# Shaping a minibinder for a Janibacter sterol carrier protein domain-containing protein

The target is a sterol carrier protein domain-containing protein from Janibacter, possibly just one domain of it. Its binding site combines an N-terminal strand, neighbouring loops and a helical surface.

Target sequence: MRLVDLPTAVAERGHAADLDVVVLVHDDVLEDTAGTWRWTARDGVGALTRTDEPAEVTLGIGDLGAVWLGGQTLGARHAAGYVTQQRPGAVAELDAALRTPVGPTTTIDF

Starting minibinder, 76 residues: SPYILIFIPKGIFLVEEEDLDNPEEVFEELSEYIKKGPATIFGGNYEIRFEPGEVEEKKEEFLELFEKIKELARRR

Initially, the binder's second strand pairs with the backbone of target Arg2 and Val4, while its first and third strands meet the helix around target Gly65. Every structure and outcome here is computed, with no laboratory measurement behind it. Each mutant is built from, and compared with, the working design, meaning the best one so far.

## p.Thr40Leu

Is there any binding penalty from p.Thr40Leu?

Prediction: None; it's a bonus. On the binder's third strand, Thr40 has no lasting target contact, whereas leucine grazes target Val29 and Gly62. Binder Pro9 also gains contact with target Glu31, and binder Ile12 with target Leu30. A longer, nonpolar side chain plausibly suits this hydrophobic patch. The substitution is kept.

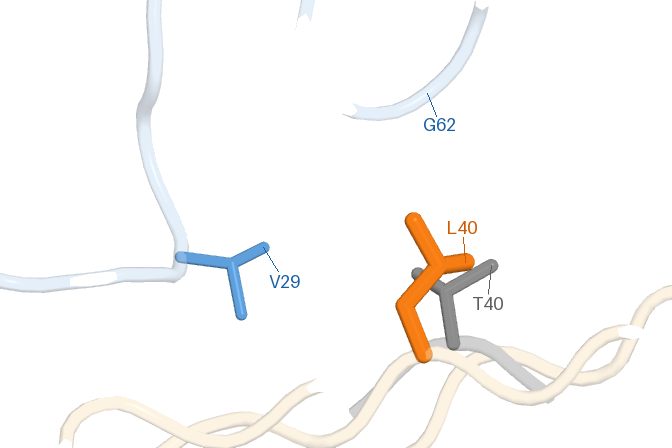
Binder p.Thr40Leu beside target Val29 and Gly62, with the old side chain gray, the new one orange and target residues blue. These views use one predicted model apiece and draw its polar contacts as dashes; only those that persist from model to model count as bonds in the text.

## p.Phe42Trp, p.Arg49Glu, p.Ile69Leu, p.Arg76Gln

Assume p.Phe42Trp, p.Arg49Glu, p.Ile69Leu and p.Arg76Gln are introduced. Is binding predicted to drop?

Prediction: Yes, it is predicted to drop. The binder shifts, and its bulkier Trp42 only skims the helix where phenylalanine lies against target Gly62, Gly65 and Ala66. Reversing the charge at binder position 49 removes a salt bridge to target Asp28, and binder Gln76 lacks arginine's hydrogen bond to target Gly103. Any of these could contribute, and none is kept.

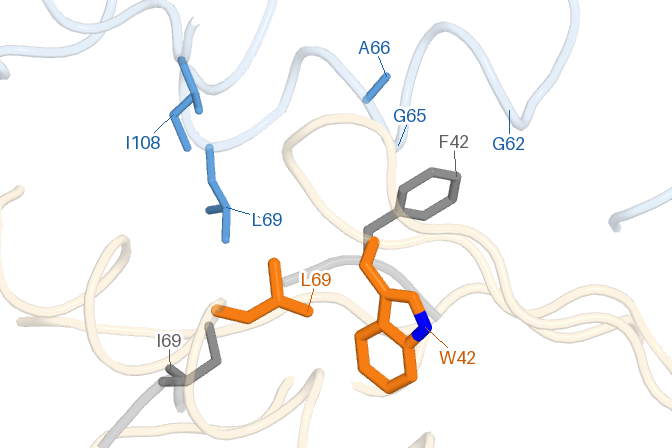
Binder p.Phe42Trp and p.Ile69Leu with target Gly62, Gly65, Ala66, Leu69 and Ile108.

## p.Pro2Gly, p.Ile4Thr, p.Glu16Leu, p.Leu72Glu

Are p.Pro2Gly, p.Ile4Thr, p.Glu16Leu and p.Leu72Glu an upgrade over the working design?

Prediction: No, they are a large downgrade. Binder positions 2 and 4 lose faint contacts with target Leu69, as does position 16 with target Arg2, while binder Tyr3 gains target Trp68 and Leu69. These modest changes hardly explain the result; replacing proline and two hydrophobic residues might unsettle the binder's fold.

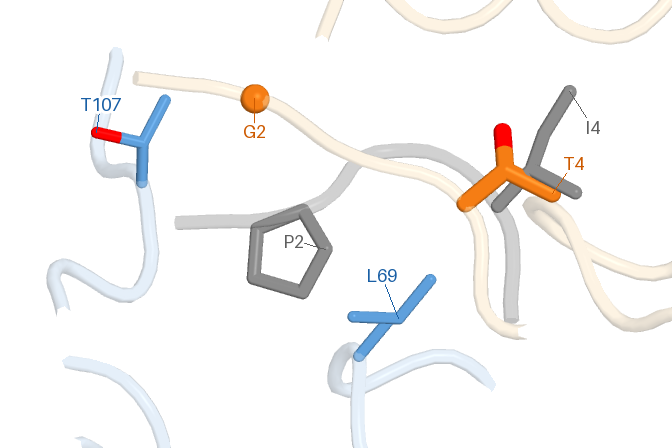
Binder p.Pro2Gly and p.Ile4Thr with target Leu69 and Thr107, the old binder overlaid on the new pose.

## p.Phe7Asp

Does p.Phe7Asp give better predicted affinity than the working design has?

Prediction: No, far poorer affinity. Phe7, on the binder's first strand, nestles among target Leu30, Ile61 and Gly65. With aspartate, the binder cannot be placed reliably, probably because a short, charged group fills this nonpolar space badly and is costly to remove from water.

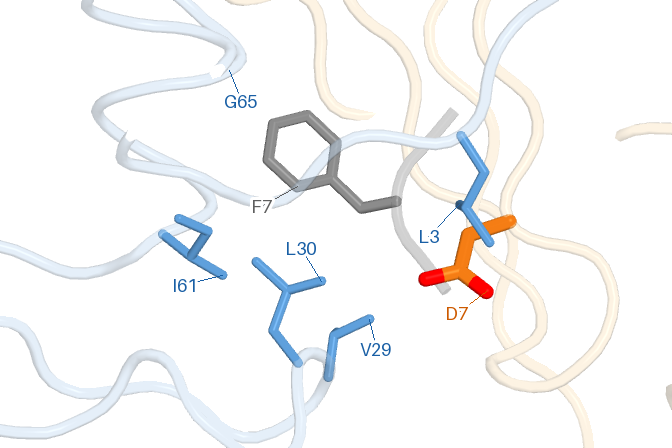
Binder p.Phe7Asp, overlaid on the earlier pose, with target Leu30, Ile61 and Gly65.

## p.Gly11Ser

Does p.Gly11Ser carry a binding penalty?

Prediction: Yes, a penalty. Glycine on the binder's second strand lightly brushes target Leu3, Val4 and Leu30. Serine settles against target Leu3, while binder Ile8 loses its hold on that residue. This trade does not clearly explain the decline, and serine is not adopted.

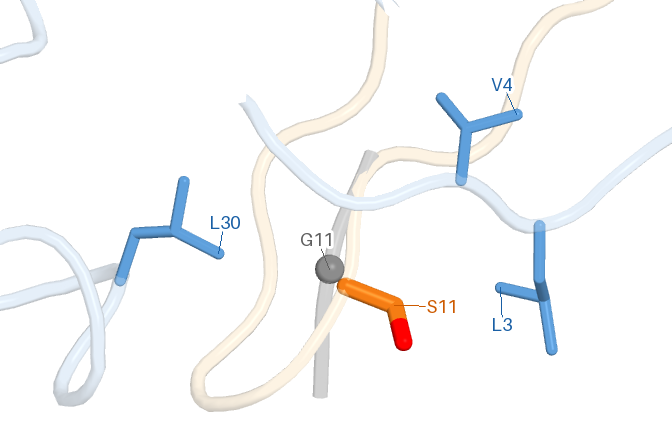
Binder p.Gly11Ser with target Leu3, Val4 and Leu30.

## p.Phe13Ala, p.Glu29Gln, p.Arg76Tyr

Suppose p.Phe13Ala, p.Glu29Gln and p.Arg76Tyr are made together. Is binding expected to fall?

Prediction: No, it is expected to rise. Binder Ala13 gives up phenylalanine's contacts with target Arg2 and Leu3 but retains Met1. Binder Gln29 stays against that methionine, and binder Leu30 joins it. At the binder's tail, Tyr76 swaps a hydrogen bond for packing against target Gly103 and Pro104. All three are carried forward, with the credit unresolved.

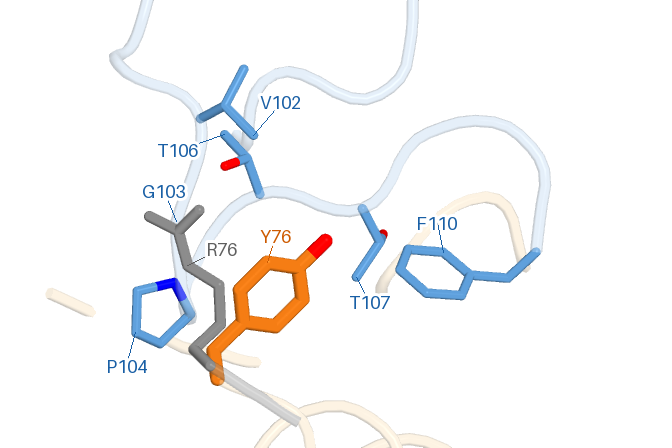
Binder p.Arg76Tyr with target Val102, Gly103, Pro104 and Phe110.

## p.Tyr3Glu, p.Ser31Glu, p.Tyr76Arg

Do p.Tyr3Glu, p.Ser31Glu and p.Tyr76Arg upgrade the working design?

Prediction: Yes, they are an upgrade. Binder position 3 leaves target Pro104 and just reaches Leu69. The binder's restored Arg76 keeps target Pro104 but not Gly103, and its helical position 31 makes no steady contact either way. The contacts offer no clear reason for the gain. All three are kept.

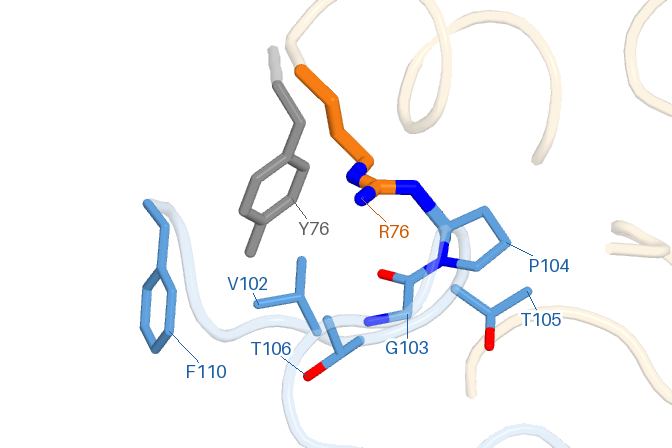
Binder p.Tyr76Arg with target Gly103, Pro104 and Thr105.

## p.Phe7Tyr

Does p.Phe7Tyr improve on the working design's modelled affinity?

Prediction: No, affinity is much poorer. Binder Tyr7 still meets target Leu30 and Ile61 but loses Gly65. The only addition is a hydroxyl, which suggests that this pocket has little tolerance for extra length or polarity.

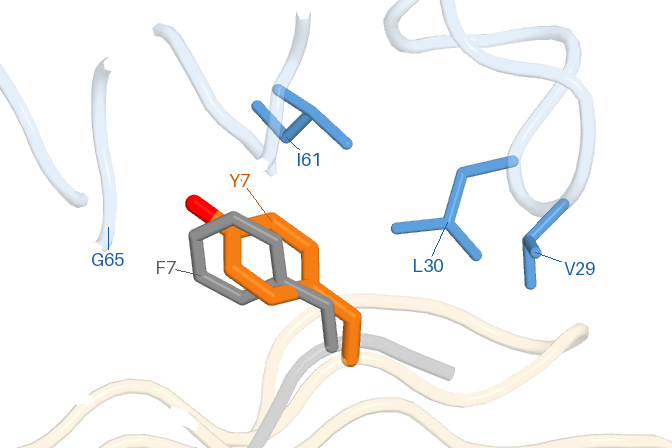
Binder p.Phe7Tyr with target Val29, Leu30, Ile61 and Gly65.

## p.Lys70Arg

Any binding penalty from p.Lys70Arg?

Prediction: None, and no bonus either. On the binder's second helix, neither residue engages the target consistently, and both are positively charged, which probably accounts for the similar result. Lysine stays.

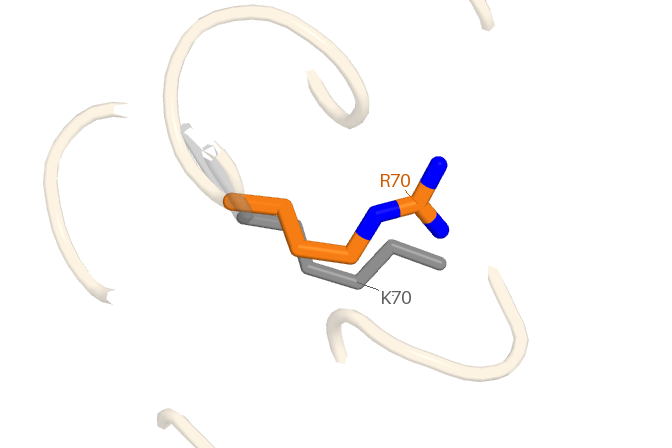
Binder p.Lys70Arg, with no target residue near enough to draw.

## p.Phe42Tyr

With p.Phe42Tyr in place, is binding predicted to drop?

Prediction: No, it is predicted to stay about level. Binder Tyr42 preserves the ring's contacts with target Gly62, Gly65 and Ala66, and adds a hydrogen bond to the Gly62 backbone. That bond may merely repay the hydroxyl's lost bonds to water. Phenylalanine stays.

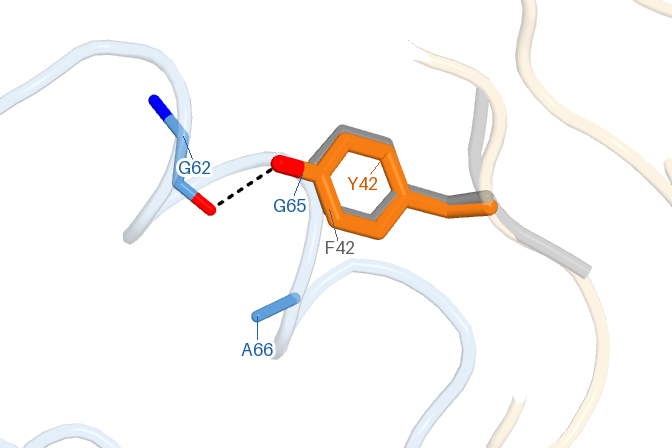
Binder p.Phe42Tyr with target Gly62, Gly65 and Ala66.

## p.Glu3Arg, p.Lys10Pro, p.Leu40Lys, p.Arg76Lys

Is combining p.Glu3Arg, p.Lys10Pro, p.Leu40Lys and p.Arg76Lys an upgrade?

Prediction: No, it's a steep downgrade. The original binder residues lie by target Leu69, Leu3, Val29 and Pro104 respectively, mostly in light contact, whereas the mutant finds no dependable placement. Proline could distort the turn between the binder's first two strands, or its Lys40 could bring charge to a nonpolar patch, but neither is tested alone.

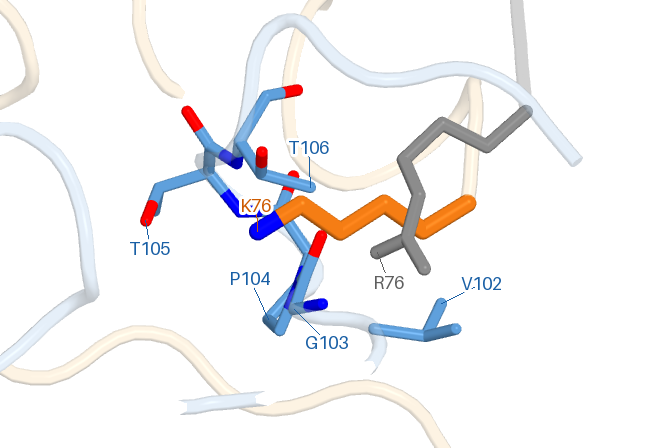
Binder p.Arg76Lys, overlaid on the earlier pose, with target Gly103, Pro104 and Thr105.

## p.Ile8Ser, p.Ile12Val, p.Leu14Phe

Do p.Ile8Ser, p.Ile12Val and p.Leu14Phe give better computed affinity?

Prediction: No, far poorer affinity. Binder Ser8 loses isoleucine's contact with target Leu3. Binder Val12 and Phe14 maintain the strand pairing and both reach target Ala9, but valine lets go of target Leu30. Intact backbone hydrogen bonds apparently cannot offset the altered side-chain fit, though no single substitution can be blamed.

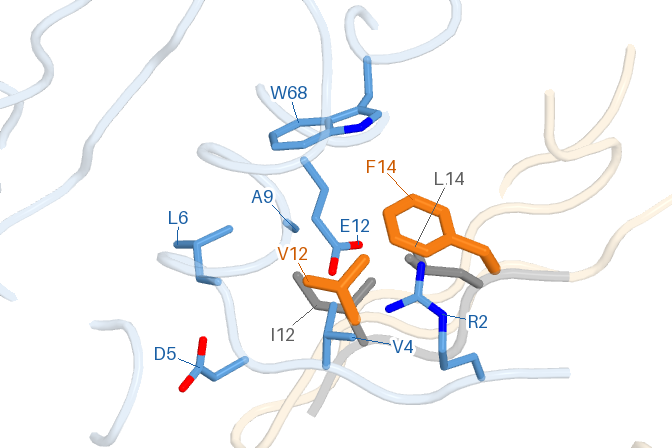
Binder p.Ile12Val and p.Leu14Phe with target Arg2, Val4, Leu6 and Ala9.

## p.Gly11Glu, p.Ile34Phe, p.Glu61Lys, p.Arg75Leu

Is there a binding cost to p.Gly11Glu, p.Ile34Phe, p.Glu61Lys and p.Arg75Leu?

Prediction: None; they bring a bonus. Binder Glu11 rests against target Leu3 as binder Ile8 loosens from it. Serine makes the same trade and fares worse, so this alone cannot explain the gain. In the binder's helices, Leu75 newly grazes target Ile108, while positions 34 and 61 still lack steady target contacts. The cause is unclear, and all four are kept.

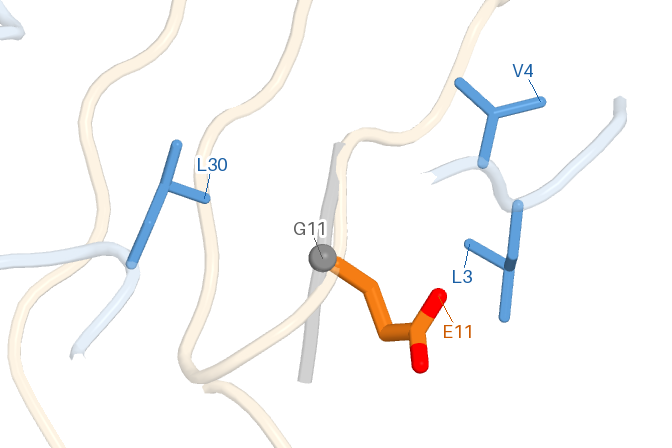
Binder p.Gly11Glu with target Leu3, Val4 and Leu30.

## p.Leu5Glu

Assume p.Leu5Glu is introduced. Is binding expected to weaken?

Prediction: Yes, it is expected to weaken sharply. Leu5, on the binder's first strand, leans on target Trp68, and with glutamate no convincing complex emerges. A carboxylate is probably a poor replacement for a hydrocarbon against that aromatic ring.

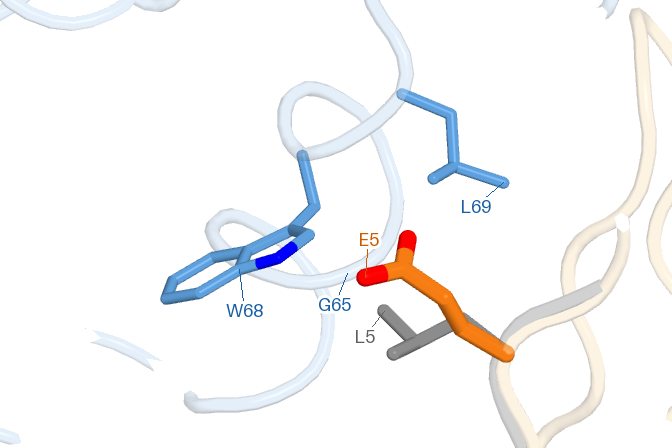
Binder p.Leu5Glu, overlaid on the earlier pose, with target Gly65, Trp68 and Leu69.

## p.Phe7Val, p.Ile8Phe, p.Lys10Leu, p.Leu14Gln

Are p.Phe7Val, p.Ile8Phe, p.Lys10Leu and p.Leu14Gln a step up from the working design?

Prediction: No, they are a long step down. The mutant's position is too uncertain to assign contacts. In the working design, Phe7 fills its pocket, Ile8 skims target Leu3, and binder Lys10 and Leu14 form backbone hydrogen bonds with target Leu30 and Arg2 respectively. Losing the ring is a plausible cause, given the single substitutions at position 7, but the others may contribute.

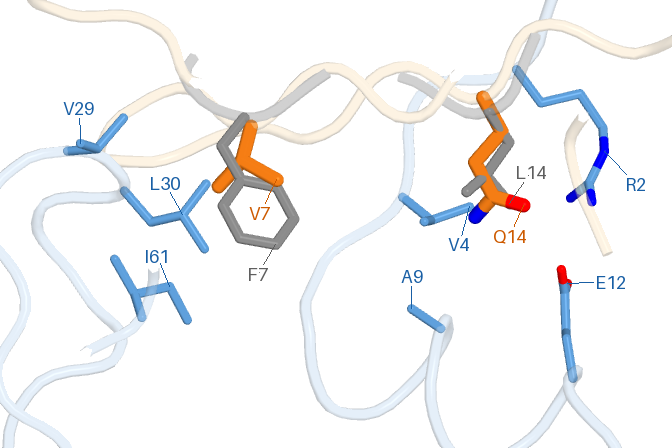
Binder p.Phe7Val and p.Leu14Gln, overlaid on the earlier pose, with target Arg2, Val4, Leu30 and Ile61.

## p.Ile12Leu, p.Glu47Tyr, p.Arg49His

Do p.Ile12Leu, p.Glu47Tyr and p.Arg49His raise predicted affinity?

Prediction: No, they lower it. Binder Leu12 holds on to target Val4 but loses Leu6 and Leu30. On the binder's fourth strand, Tyr47 makes only glancing contacts around target Ile108, and binder His49 lacks the salt bridge to target Asp28. These losses may outweigh new packing by binder Asn45 and Tyr46 against the target's C-terminal stretch.

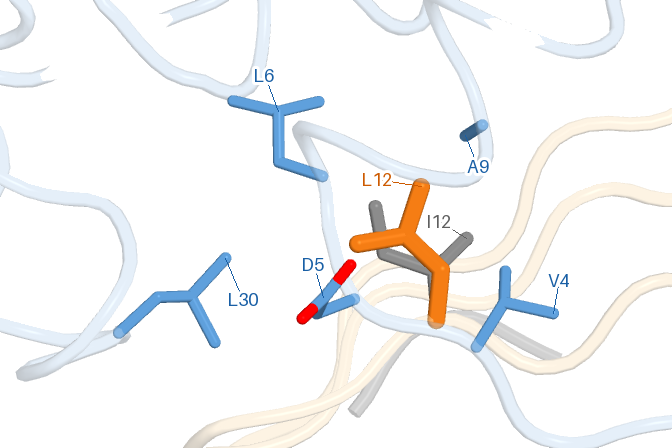
Binder p.Ile12Leu with target Val4, Leu6 and Leu30.

## p.Ile12Lys

Does p.Ile12Lys come with a binding penalty?

Prediction: Yes, a heavy one. Binder Ile12 pairs with the backbone of target Val4 and tucks its side chain among target Val4, Leu6 and Leu30. The lysine mutant has no trustworthy docked arrangement, likely because this hydrophobic cluster accommodates a charge poorly.

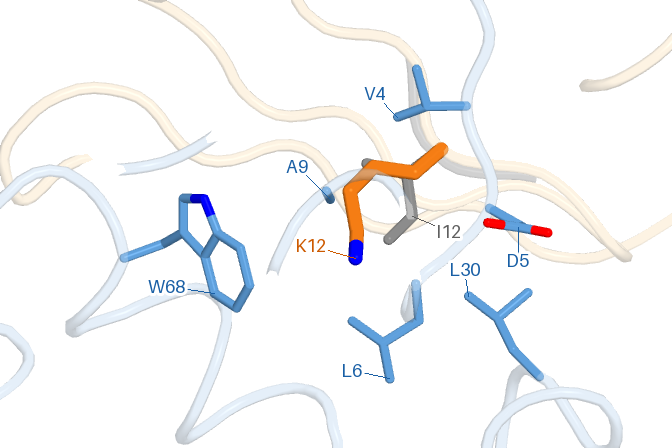
Binder p.Ile12Lys, overlaid on the earlier pose, with target Val4, Leu6, Leu30 and Trp68.

## p.Leu14Val, p.Glu16His, p.Arg76Glu

If p.Leu14Val, p.Glu16His and p.Arg76Glu are introduced, is binding predicted to drop?

Prediction: Yes, it is predicted to drop greatly. Binder Val14 retains the backbone bond to target Arg2 but loses packing with target Val4, perhaps because valine is shorter than leucine. Binder positions 16 and 76 touch the target only lightly before and after, although their altered charges could also matter.

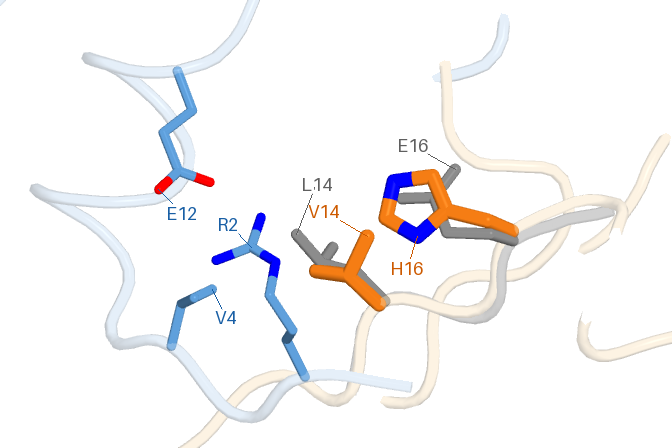
Binder p.Leu14Val and p.Glu16His with target Arg2, Val4 and Glu12.

## p.Phe7Leu, p.Ile12Arg, p.Ala13Leu, p.Leu14Gln

Do p.Phe7Leu, p.Ile12Arg, p.Ala13Leu and p.Leu14Gln amount to an upgrade?

Prediction: No, a major downgrade. The original binder residues cover a nonpolar surface including target Met1, Val4, Leu6, Leu30 and Ile61, and the mutant cannot be positioned with confidence. Binder Arg12 may fail as lysine does, though the lost ring and the other substitutions could add to the damage.

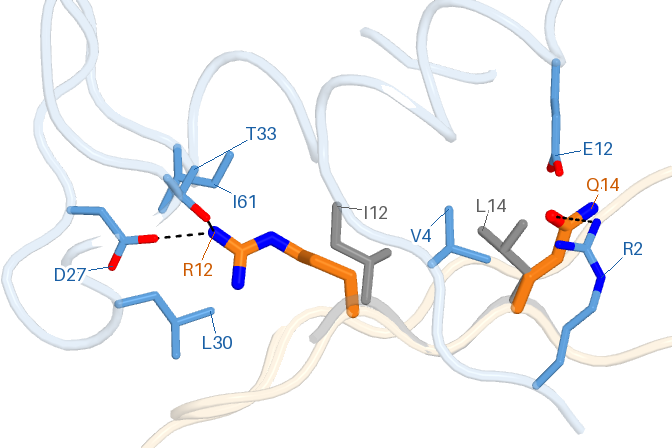
Binder p.Ile12Arg and p.Leu14Gln, overlaid on the earlier pose, with target Arg2, Val4, Leu30 and Ile61.

## Which design emerges?

The best overall carries p.Tyr3Glu, p.Gly11Glu, p.Phe13Ala, p.Glu29Gln, p.Ser31Glu, p.Ile34Phe, p.Thr40Leu, p.Glu61Lys and p.Arg75Leu. It is predicted to bind far better than the starting design, with a confidently modelled interface.

Final sequence: SPEILIFIPKEIALVEEEDLDNPEEVFEQLEEYFKKGPALIFGGNYEIRFEPGEVEEKKEKFLELFEKIKELARLR

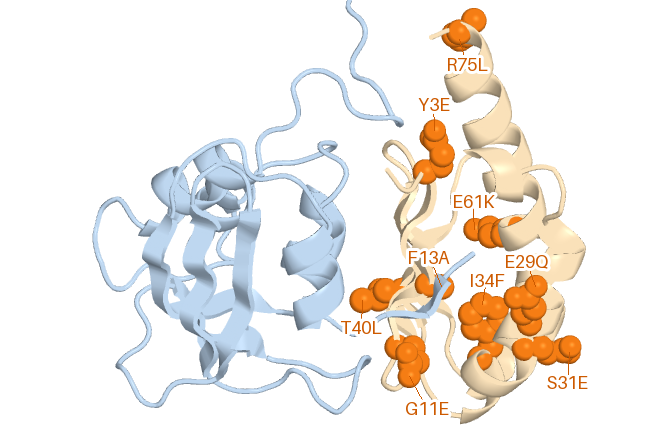
The whole final complex, with the target pale blue, the binder pale orange and side chains that differ from the start as orange spheres.

## What does this target want from a binder?

The predictions favor strand pairing backed by well-fitted hydrophobic side chains. Binder Ile12 and Leu14 bond to the backbone of target Val4 and Arg2 while covering nearby nonpolar residues. Binder Phe7 occupies the pocket of target Leu30, Ile61 and Gly65, and binder Leu5 meets target Trp68.

Around that core, they favor leucine over threonine at binder position 40, beside target Val29, and accept phenylalanine or tyrosine at binder position 42, over the helix's small residues. Binder Arg49 opposite target Asp28 looks worth retaining, although the evidence, as for binder Leu14, comes only from combined substitutions.

The predictions argue most clearly against acidic residues at binder positions 5 and 7, a positive charge at 12, and even an added hydroxyl at 7. Mutants that include hydrophobic swaps at 12 or 14 also fare worse, suggesting that shape matters alongside hydrophobicity.